How can a binder cover an exposed proline and methionine when charged side chains crowd around them? This site on the competence protein ComEA, from Gammaproteobacteria, mixes nonpolar surface with lysines and glutamates, which are costly to take out of water unless they find new partners. All structures and outcomes here are computed predictions, and none has been tested by experiment.

The target sequence is: MKKTITAIATSLIFTFSIPAFAEPSTSHNKVNVNQATAEQLNESLSGVGPKIAMEIVNHRETHGPYKTMECLDEVKYVGSSLLEKNKDKISFK

The starting design, an 89-residue minibinder, is: SVELEFEREAERLLREFERYLEENPDLDDEELDRAFNRFYRRFQRIYRRFRRRRRLSREERRRIRRIFWRYFRRMFRAYQRRLERRRRQ

Computed backbone of the complex, before any changes:
């Protein structure tokens, strides 16, 4: 359970049975990988530590903005399992 | 203060990494990555030690986090500048 705190938003959503709080996870709850700081990526994405967060930022600075999940898959240490885990949290706009 | 103590340790580690890079100009990409990972793991250990201290206020925790990211970004960029220089050559 060492990473449960990092996933608080997801867990809290599941624990709310209150209709007034039952807003869907929409694009507003996503992190924009083209605008987010490394700190924001580290806080928002599961399995993304400080080093991977910096790799994501560095890659977009050197190769241009990400347009697709396939672009993200090219980032060092970012593989398909990490991306699948986070796909509902990622936006490009 | 705890955040000043942490900042001194962070600065010492960054300078140590920078000196290591200067003293080892011929590292290949794999050696450079391994060296960076060793220093990164040391920095993470220091950061966890300071974050786990009892009786930290919310503001102290926030300041420690800001210091970590300030120095880690500098460490990462030193690593990346070296990596990019090797590829240019």
């Amino acid at each position: 359970m060492k990473k449960t705190i990092t996933a608080i938003a997801t867990s809290l959503i599941f624990t709310f049975s209150i209709p007034a709080f039952a807003e869907p996870s929409t694009s507003h709850n996503k992190v924009n990988v083209n605008q987010a700081t490394a700190e924001q990526l580290n806080e928002s994405l599961s399995g993304v530590g400080p080093k991977i967060a910096m790799e994501i930022v560095n890659h977009r600075e050197t190769h241009g903005p990400y347009k697709t999940m396939e672009c993200l898959d090219e980032v060092k240490y970012v593989g398909s399992s990490l991306l699948e885990k986070n796909k509902d949290k990622i936006s490009f706009k | 203060s705890v955040e000043l103590e942490f900042e001194r340790e962070a600065e010492r580690l960054l300078r140590e990494f920078e000196r290591y890079l200067e003293e080892n100009p011929d590292l290949d990409d794999e050696e450079l990555d391994r060296a960076f990972n060793r220093f990164y793991r040391r920095f993470q250990r220091i950061y966890r030690r300071f974050r786990r201290r009892r009786r930290l206020s919310r503001e102290e925790r926030r300041r420690i986090r800001r210091i970590f990211w300030r120095y880690f970004r500098r460490m990462f960029r030193a690593y990346q500048r070296r990596l990019e220089r090797r590829r240019r050559q």

The binder's second helix meets the target mainly at P50 and K51, while its third runs from target E39 across P50 and M54 to E61. Each trial mutates the parent sequence, meaning the best design so far, and only a variant that scores above it takes its place.

What happens when the binder changes from F to P at position 68 and from L to F at position 83? The variant scores far below the parent sequence. Binder F68 rests against target P50, while L83 only grazes target K76, and the mutant cannot be placed reliably. Proline lacks the backbone hydrogen that a helix needs, so it may distort the third helix, though neither mutation is tested alone.

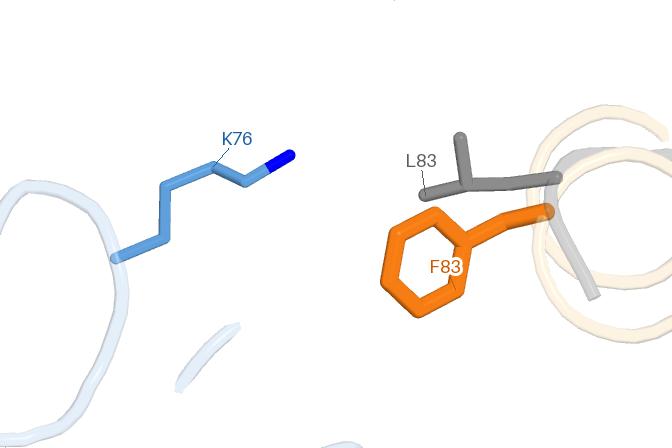
L to F at position 83 is overlaid on the parent's pose near target K76, with the old side chain gray, the new one orange and the target blue. The close-ups each come from a single predicted structure, whose polar contacts are dashed; the text goes by what most predictions agree on, which may be fewer bonds.

How does F to Y at position 76 fare with Q to R at position 80? The pair is predicted to be harmless, with no clear gain. Tyrosine keeps the phenylalanine's packing against target M54, E55 and N58 and adds a hydrogen bond to E55. Binder Q80 lies against target N58, whereas arginine only brushes E55 and N58, so a gain and a loss may cancel.

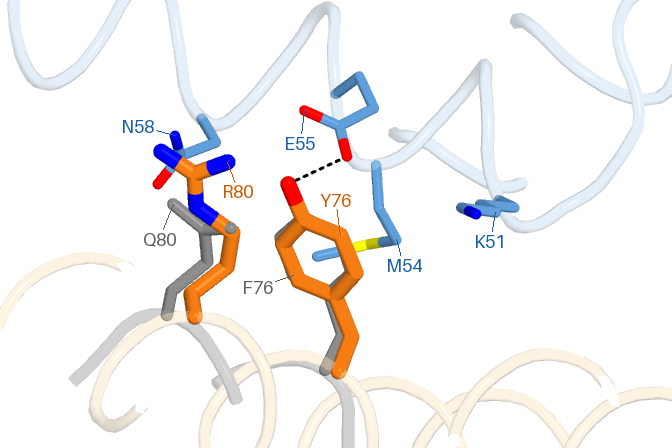
F to Y at position 76 and Q to R at position 80 appear with target K51, M54, E55 and N58.

What about R to Q at position 73 with F to W at position 76? This design is predicted to bind more weakly. Glutamine still touches target M54, and tryptophan keeps M54 and N58 but loses E55. Binder Y40 and Y79 lose their hydrogen bonds to the target, and Q80 leaves target N58, suggesting that the larger ring may unsettle the wider interface.

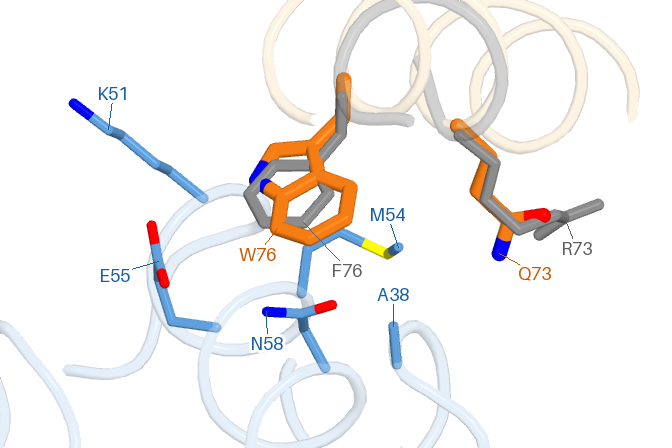
F to W at position 76 and R to Q at position 73 are shown near target A38, M54, E55 and N58.

What follows from F to W at position 72 and F to S at position 76? The variant comes out behind in the prediction. Tryptophan retains the packing on target P50, K51 and M54 and adds a hydrogen bond to the P50 backbone, but serine reaches only M54, giving up E55 and N58. Binder Y40, R65 and W69 also lose contacts, and the new bond apparently cannot make up the difference.

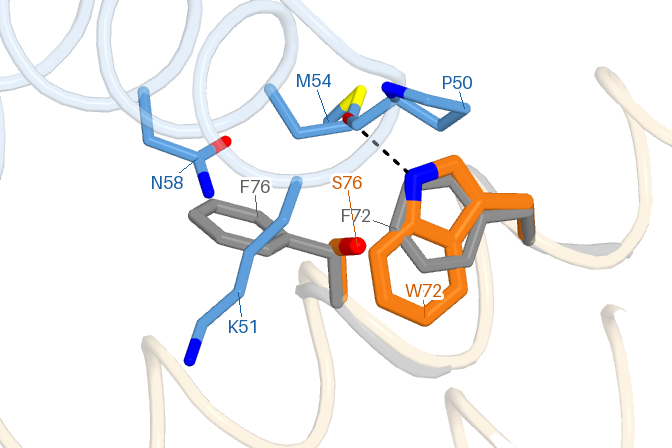
F to W at position 72 and F to S at position 76 face target P50, K51, M54 and N58, with the parent overlaid on the new pose.

How does the binder respond to F to A at position 68 and R to Q at position 73? It is predicted to bind much more weakly. Position 73 stays on target M54, but the pose shifts, and position 68 trades target P50 for F21. Binder Y47 and R65 also pick up target F21, while binder Y40 loses target K51 and binder W69 loses target M54. The ring at 68 may help hold the binder in register.

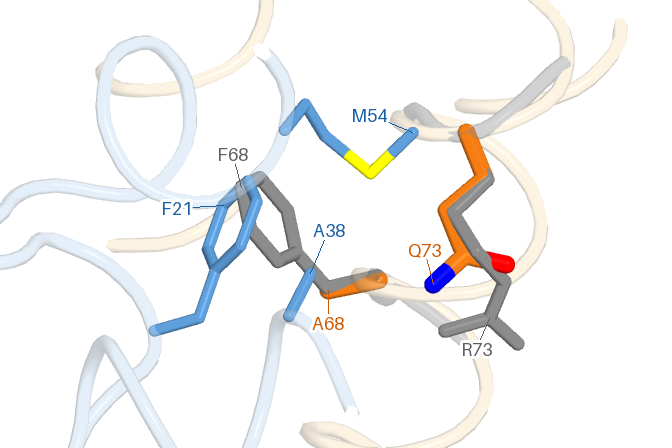
R to Q at position 73 and F to A at position 68 appear with target F21, A38 and M54, with the parent overlaid on the new pose.

What is the effect of D to N at position 33 with R to I at position 73? The design scores about level with the parent sequence. Binder D33 forms a salt bridge with target K51 and a hydrogen bond to target Y77, whereas neutral asparagine only hydrogen-bonds to K51. Isoleucine packs against target M54 as arginine does, so that contact may need only hydrocarbon. Binder W69 leaves M54 and binder Y79 loses its bond to target K76, without evident net cost.

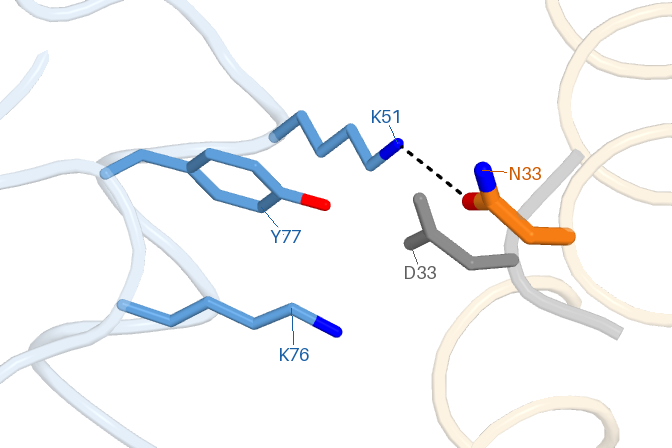
D to N at position 33 is drawn beside target K51, K76 and Y77.

Where do F to Q at position 76 and Q to N at position 80 leave the design? It falls far behind in the prediction and has no dependable pose. The original residues together cover target M54, E55 and N58. Smaller, polar replacements plausibly cover this stretch of helix less well, in keeping with the serine trial at position 76.

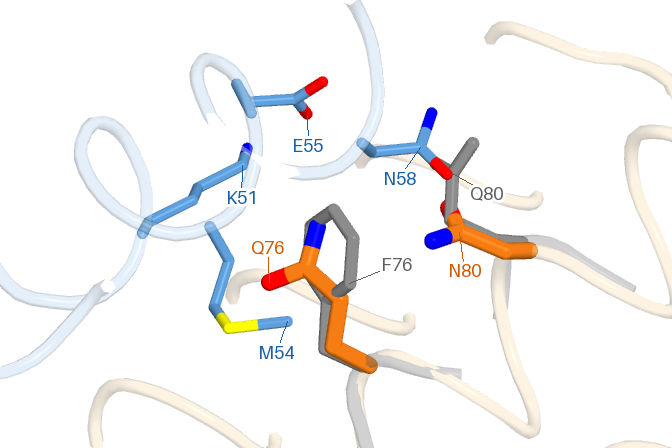
F to Q at position 76 and Q to N at position 80 are overlaid on the parent's pose near target M54, E55 and N58.

What comes of F to Y at position 72 with E to A at position 84? The pair is predicted to be harmful. Tyrosine still lies against target P50, K51 and M54, and alanine gives up only glancing contact with target N58 and T62. Binder D33 loses its salt bridge to target K51, but the asparagine trial tolerates that loss, so the contacts do not clearly explain this result.

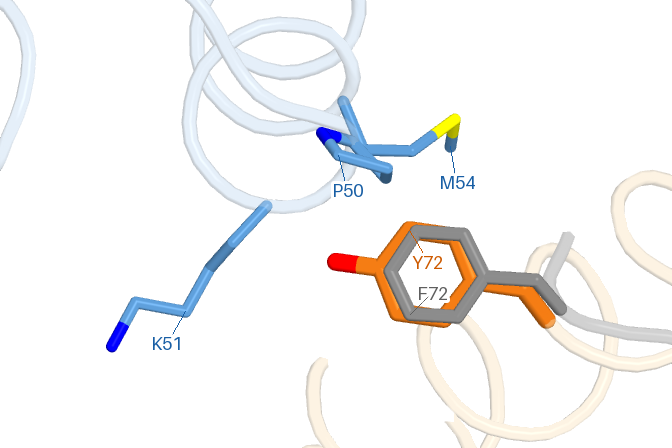
F to Y at position 72 sits among target P50, K51 and M54.

And if F to Y at position 72 comes with D to N at position 33? The variant scores far below the parent sequence, with no trustworthy placement. Both original residues touch target K51, one through packing and the other through charge. Since N33 is tolerated in another pairing, suspicion falls on the tyrosine, or on disturbing the lysine from two sides at once.

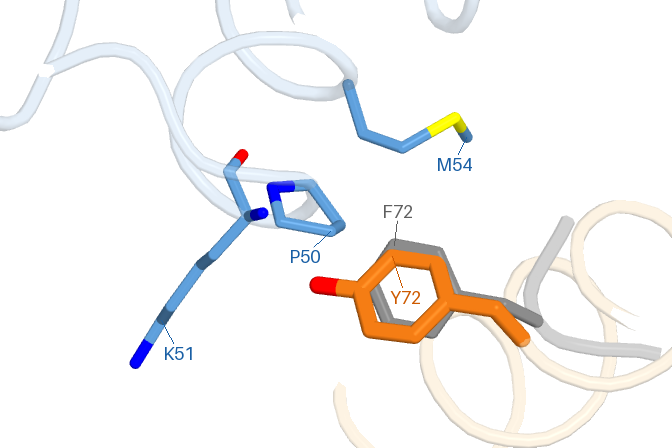
Target P50, K51 and M54 surround F to Y at position 72.

How do R to F at position 65 and F to D at position 68 perform? They are predicted to be very harmful, leaving the binding geometry uncertain. In the parent sequence, R65 forms salt bridges with target E39 and E43, and F68 covers target P50. Phenylalanine cannot pair with those acids, and a charged aspartate is probably a poor neighbor for the nonpolar proline ring.

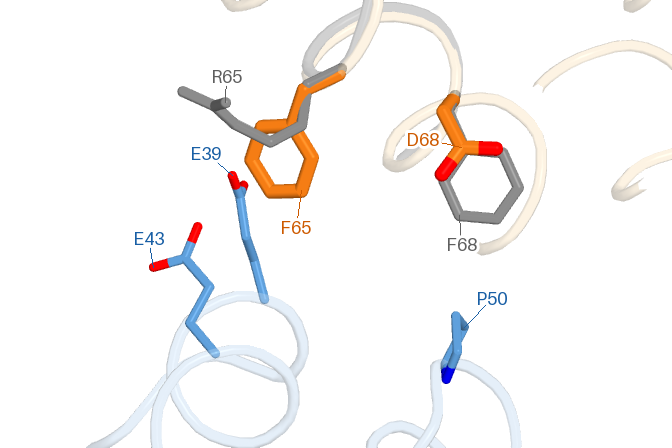
R to F at position 65 and F to D at position 68 are overlaid on the parent's pose beside target E39, E43 and P50.

What results from N to D at position 37 with R to Y at position 77? The design is predicted to bind more tightly and becomes the parent sequence. At 37, a hydrogen bond to target K51 becomes a salt bridge, while binder D33 loses its own bridge to that lysine. At binder position 77, a salt bridge with target E61 gives way to a hydrogen bond, and the ring adds packing on target M54. Either the relocated charge pair or the extra nonpolar contact could account for the gain.

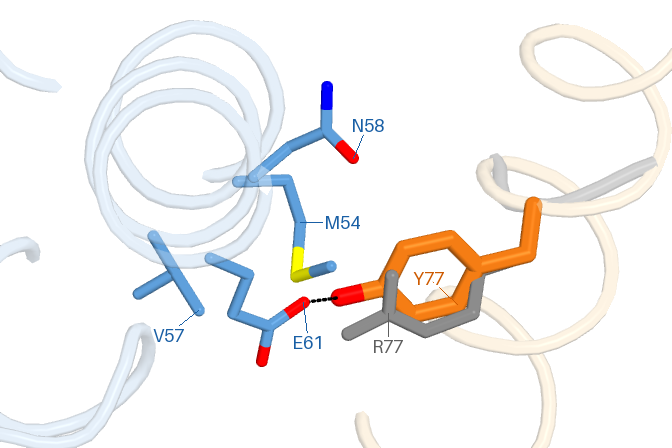
R to Y at position 77 faces target M54, V57, N58 and E61, with the earlier binder overlaid on the new pose.

What do Q to M at position 44 and E to Q at position 84 do? The variant comes out ahead in the prediction, and both mutations join the parent sequence. Binder Q44 hardly reaches target P50, whereas the flexible, nonpolar methionine settles against it. Position 84 loses its faint contact with target N58 and T62. Better coverage of the proline is the likelier explanation, although removing a negative charge may also contribute.

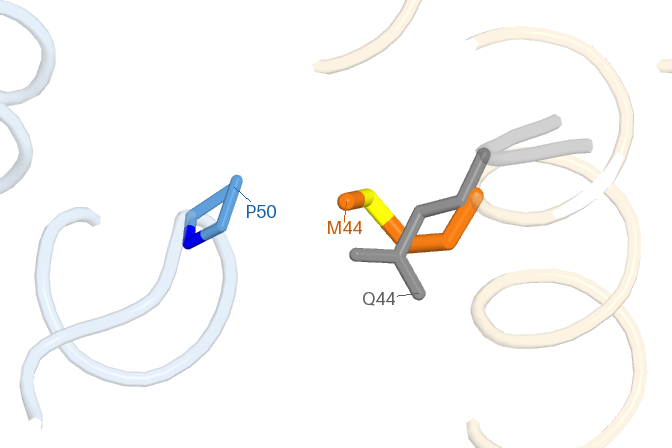
Q to M at position 44 is shown next to target P50.

How does F to H at position 72 fare alongside Y to E at position 77? Binding is predicted to be much weaker. The smaller, more polar histidine keeps target P50 and M54 but loses K51. Glutamate makes no lasting contact, giving up the tyrosine's hold on target M54 and E61, and it may be repelled by the latter.

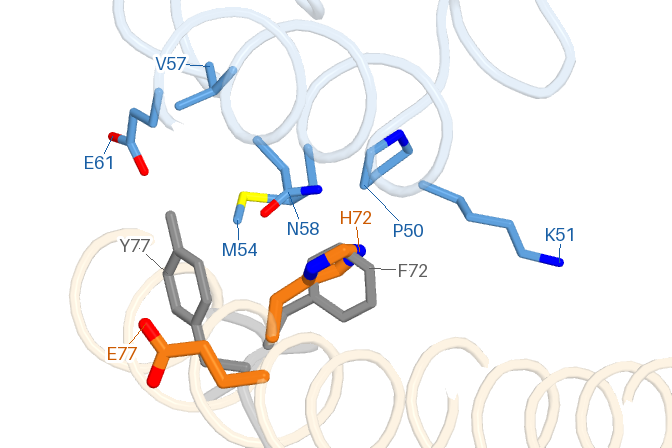
F to H at position 72 and Y to E at position 77 appear with target P50, K51, M54 and E61.

What happens with F to V at position 36 and F to R at position 72? The design scores far below the parent sequence and cannot be positioned with confidence. Both phenylalanines pack against target K51, and F72 also spans target P50 and M54. Valine may be too short to reach, and arginine would bring positive charge close to the lysine.

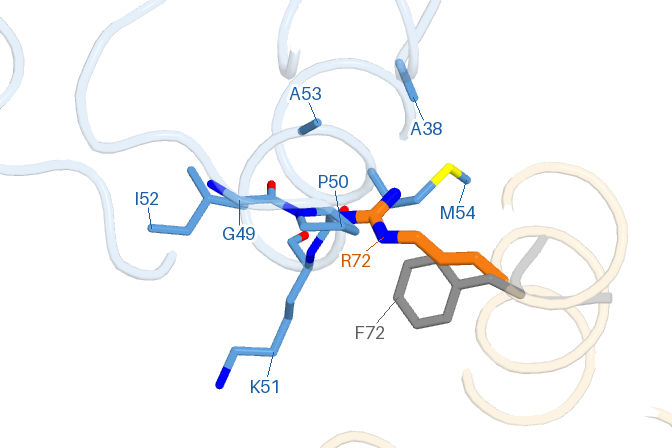
F to R at position 72 is overlaid on the parent's pose near target A38 and G49 through M54.

What about F to Y at position 76 with Y to R at position 77? The prediction is about even, so the parent sequence stays. Binder Y76 again preserves the packing and adds a hydrogen bond to target E55. The restored arginine holds neither target M54 nor E61 steadily. Either the new bond compensates, or the tyrosine at binder position 77 matters less than its contacts suggest.

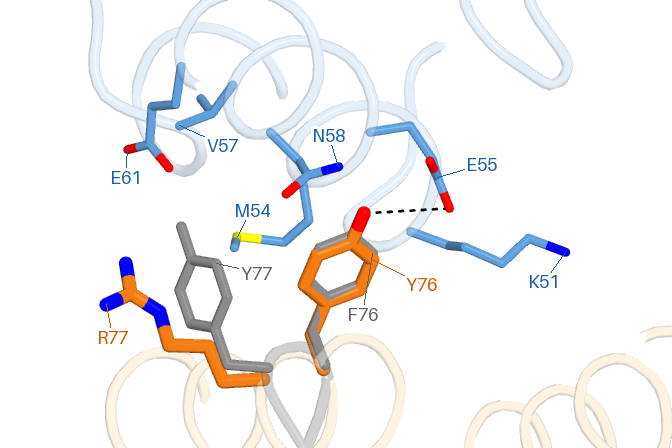
F to Y at position 76 and Y to R at position 77 are drawn with target M54, E55, N58 and E61.

How does the design respond to F to Y at position 72 and Y to W at position 79? It comes out far behind in the prediction. Binder Y72 keeps the packing and hydrogen-bonds to the backbone of target K51, but binder Y40 loses its bond to that backbone, hinting at competition. Tryptophan at 79 gives up the hydrogen bond to target K76 and merely skims the surface.

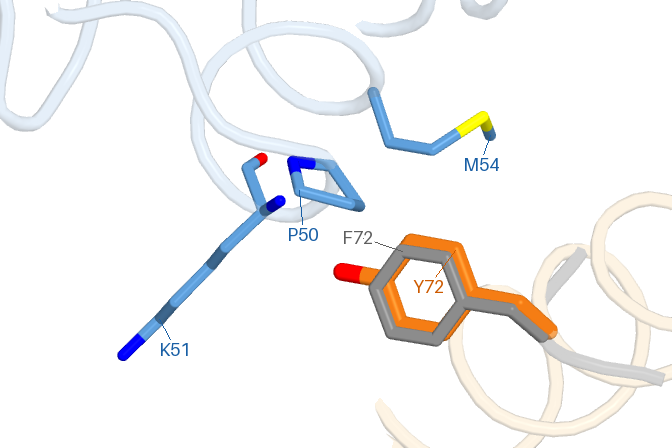
F to Y at position 72 is viewed against target P50, K51 and M54.

What is the effect of R to I at position 65 with Q to R at position 80? The pair is predicted to be harmless, but brings no clear gain and is not kept. Isoleucine still leans on target E39, without the salt bridges to E39 and E43. Position 80 exchanges its packing and hydrogen bond with target N58 for a salt bridge with E55, close to the like charge of target K76. These effects may roughly balance.

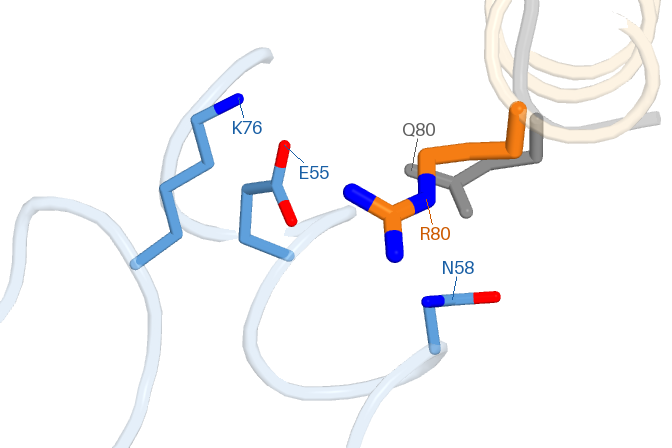
Q to R at position 80 appears among target E55, N58 and K76.

What follows from W to L at position 69 and R to W at position 73? The variant is predicted to bind far more weakly, and no reliable pose emerges. Binder W69 spreads over target A38, E39, N42, P50 and M54, an area that leucine is unlikely to fill. A bulky tryptophan at 73 may also fit poorly where the flexible arginine lies against M54.

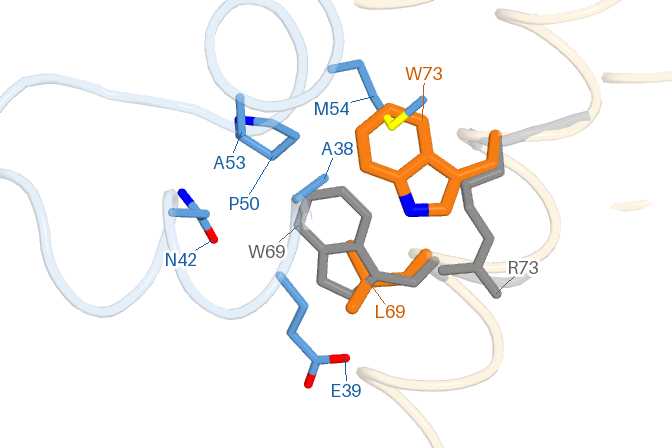
W to L at position 69 and R to W at position 73 are overlaid on the parent's pose near target A38, E39, N42, P50 and M54.

The best design overall carries N to D at position 37, Q to M at position 44, R to Y at position 77 and E to Q at position 84. It scores far above the starting design, and its interface is predicted with confidence.

Its sequence is: SVELEFEREAERLLREFERYLEENPDLDDEELDRAFDRFYRRFMRIYRRFRRRRRLSREERRRIRRIFWRYFRRMFYAYQRRLQRRRRQ

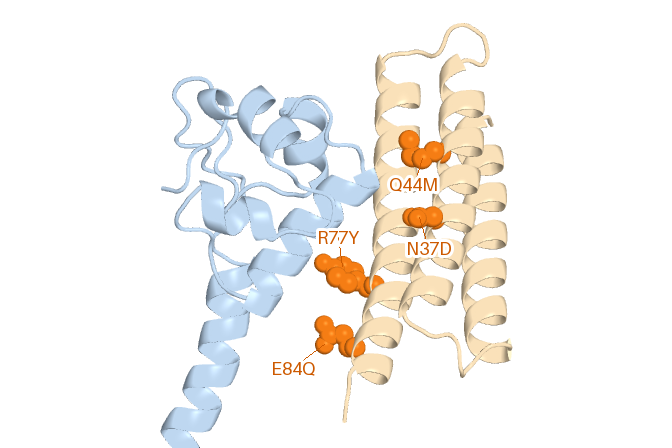
The final complex shows the target in pale blue and the binder in pale orange, with side chains that differ from the start as orange spheres.

What, then, does this target want from a binder? Because the mutations come in pairs, preferences at single positions are inferences. The predictions favor a largely aromatic surface over target P50, K51 and M54, built from binder F36, Y40, F68, W69, F72 and F76. Position 72 appears to need phenylalanine, since every variant that replaces it falls behind, while 76 accepts phenylalanine or tyrosine. The favored additions are an acid at 37 to pair with target K51, a nonpolar methionine at 44 against target P50, and a tyrosine at 77 that reaches target M54 and E61.

At the rim, binder Y79 hydrogen-bonds to target K76, and binder positions 33, 65, 73 and 80 each tolerate a change of charge in at least one pairing. The predictions argue against proline in the third helix, against small or charged replacements for the central rings, and against assuming that a larger ring or an extra hydrogen bond must help.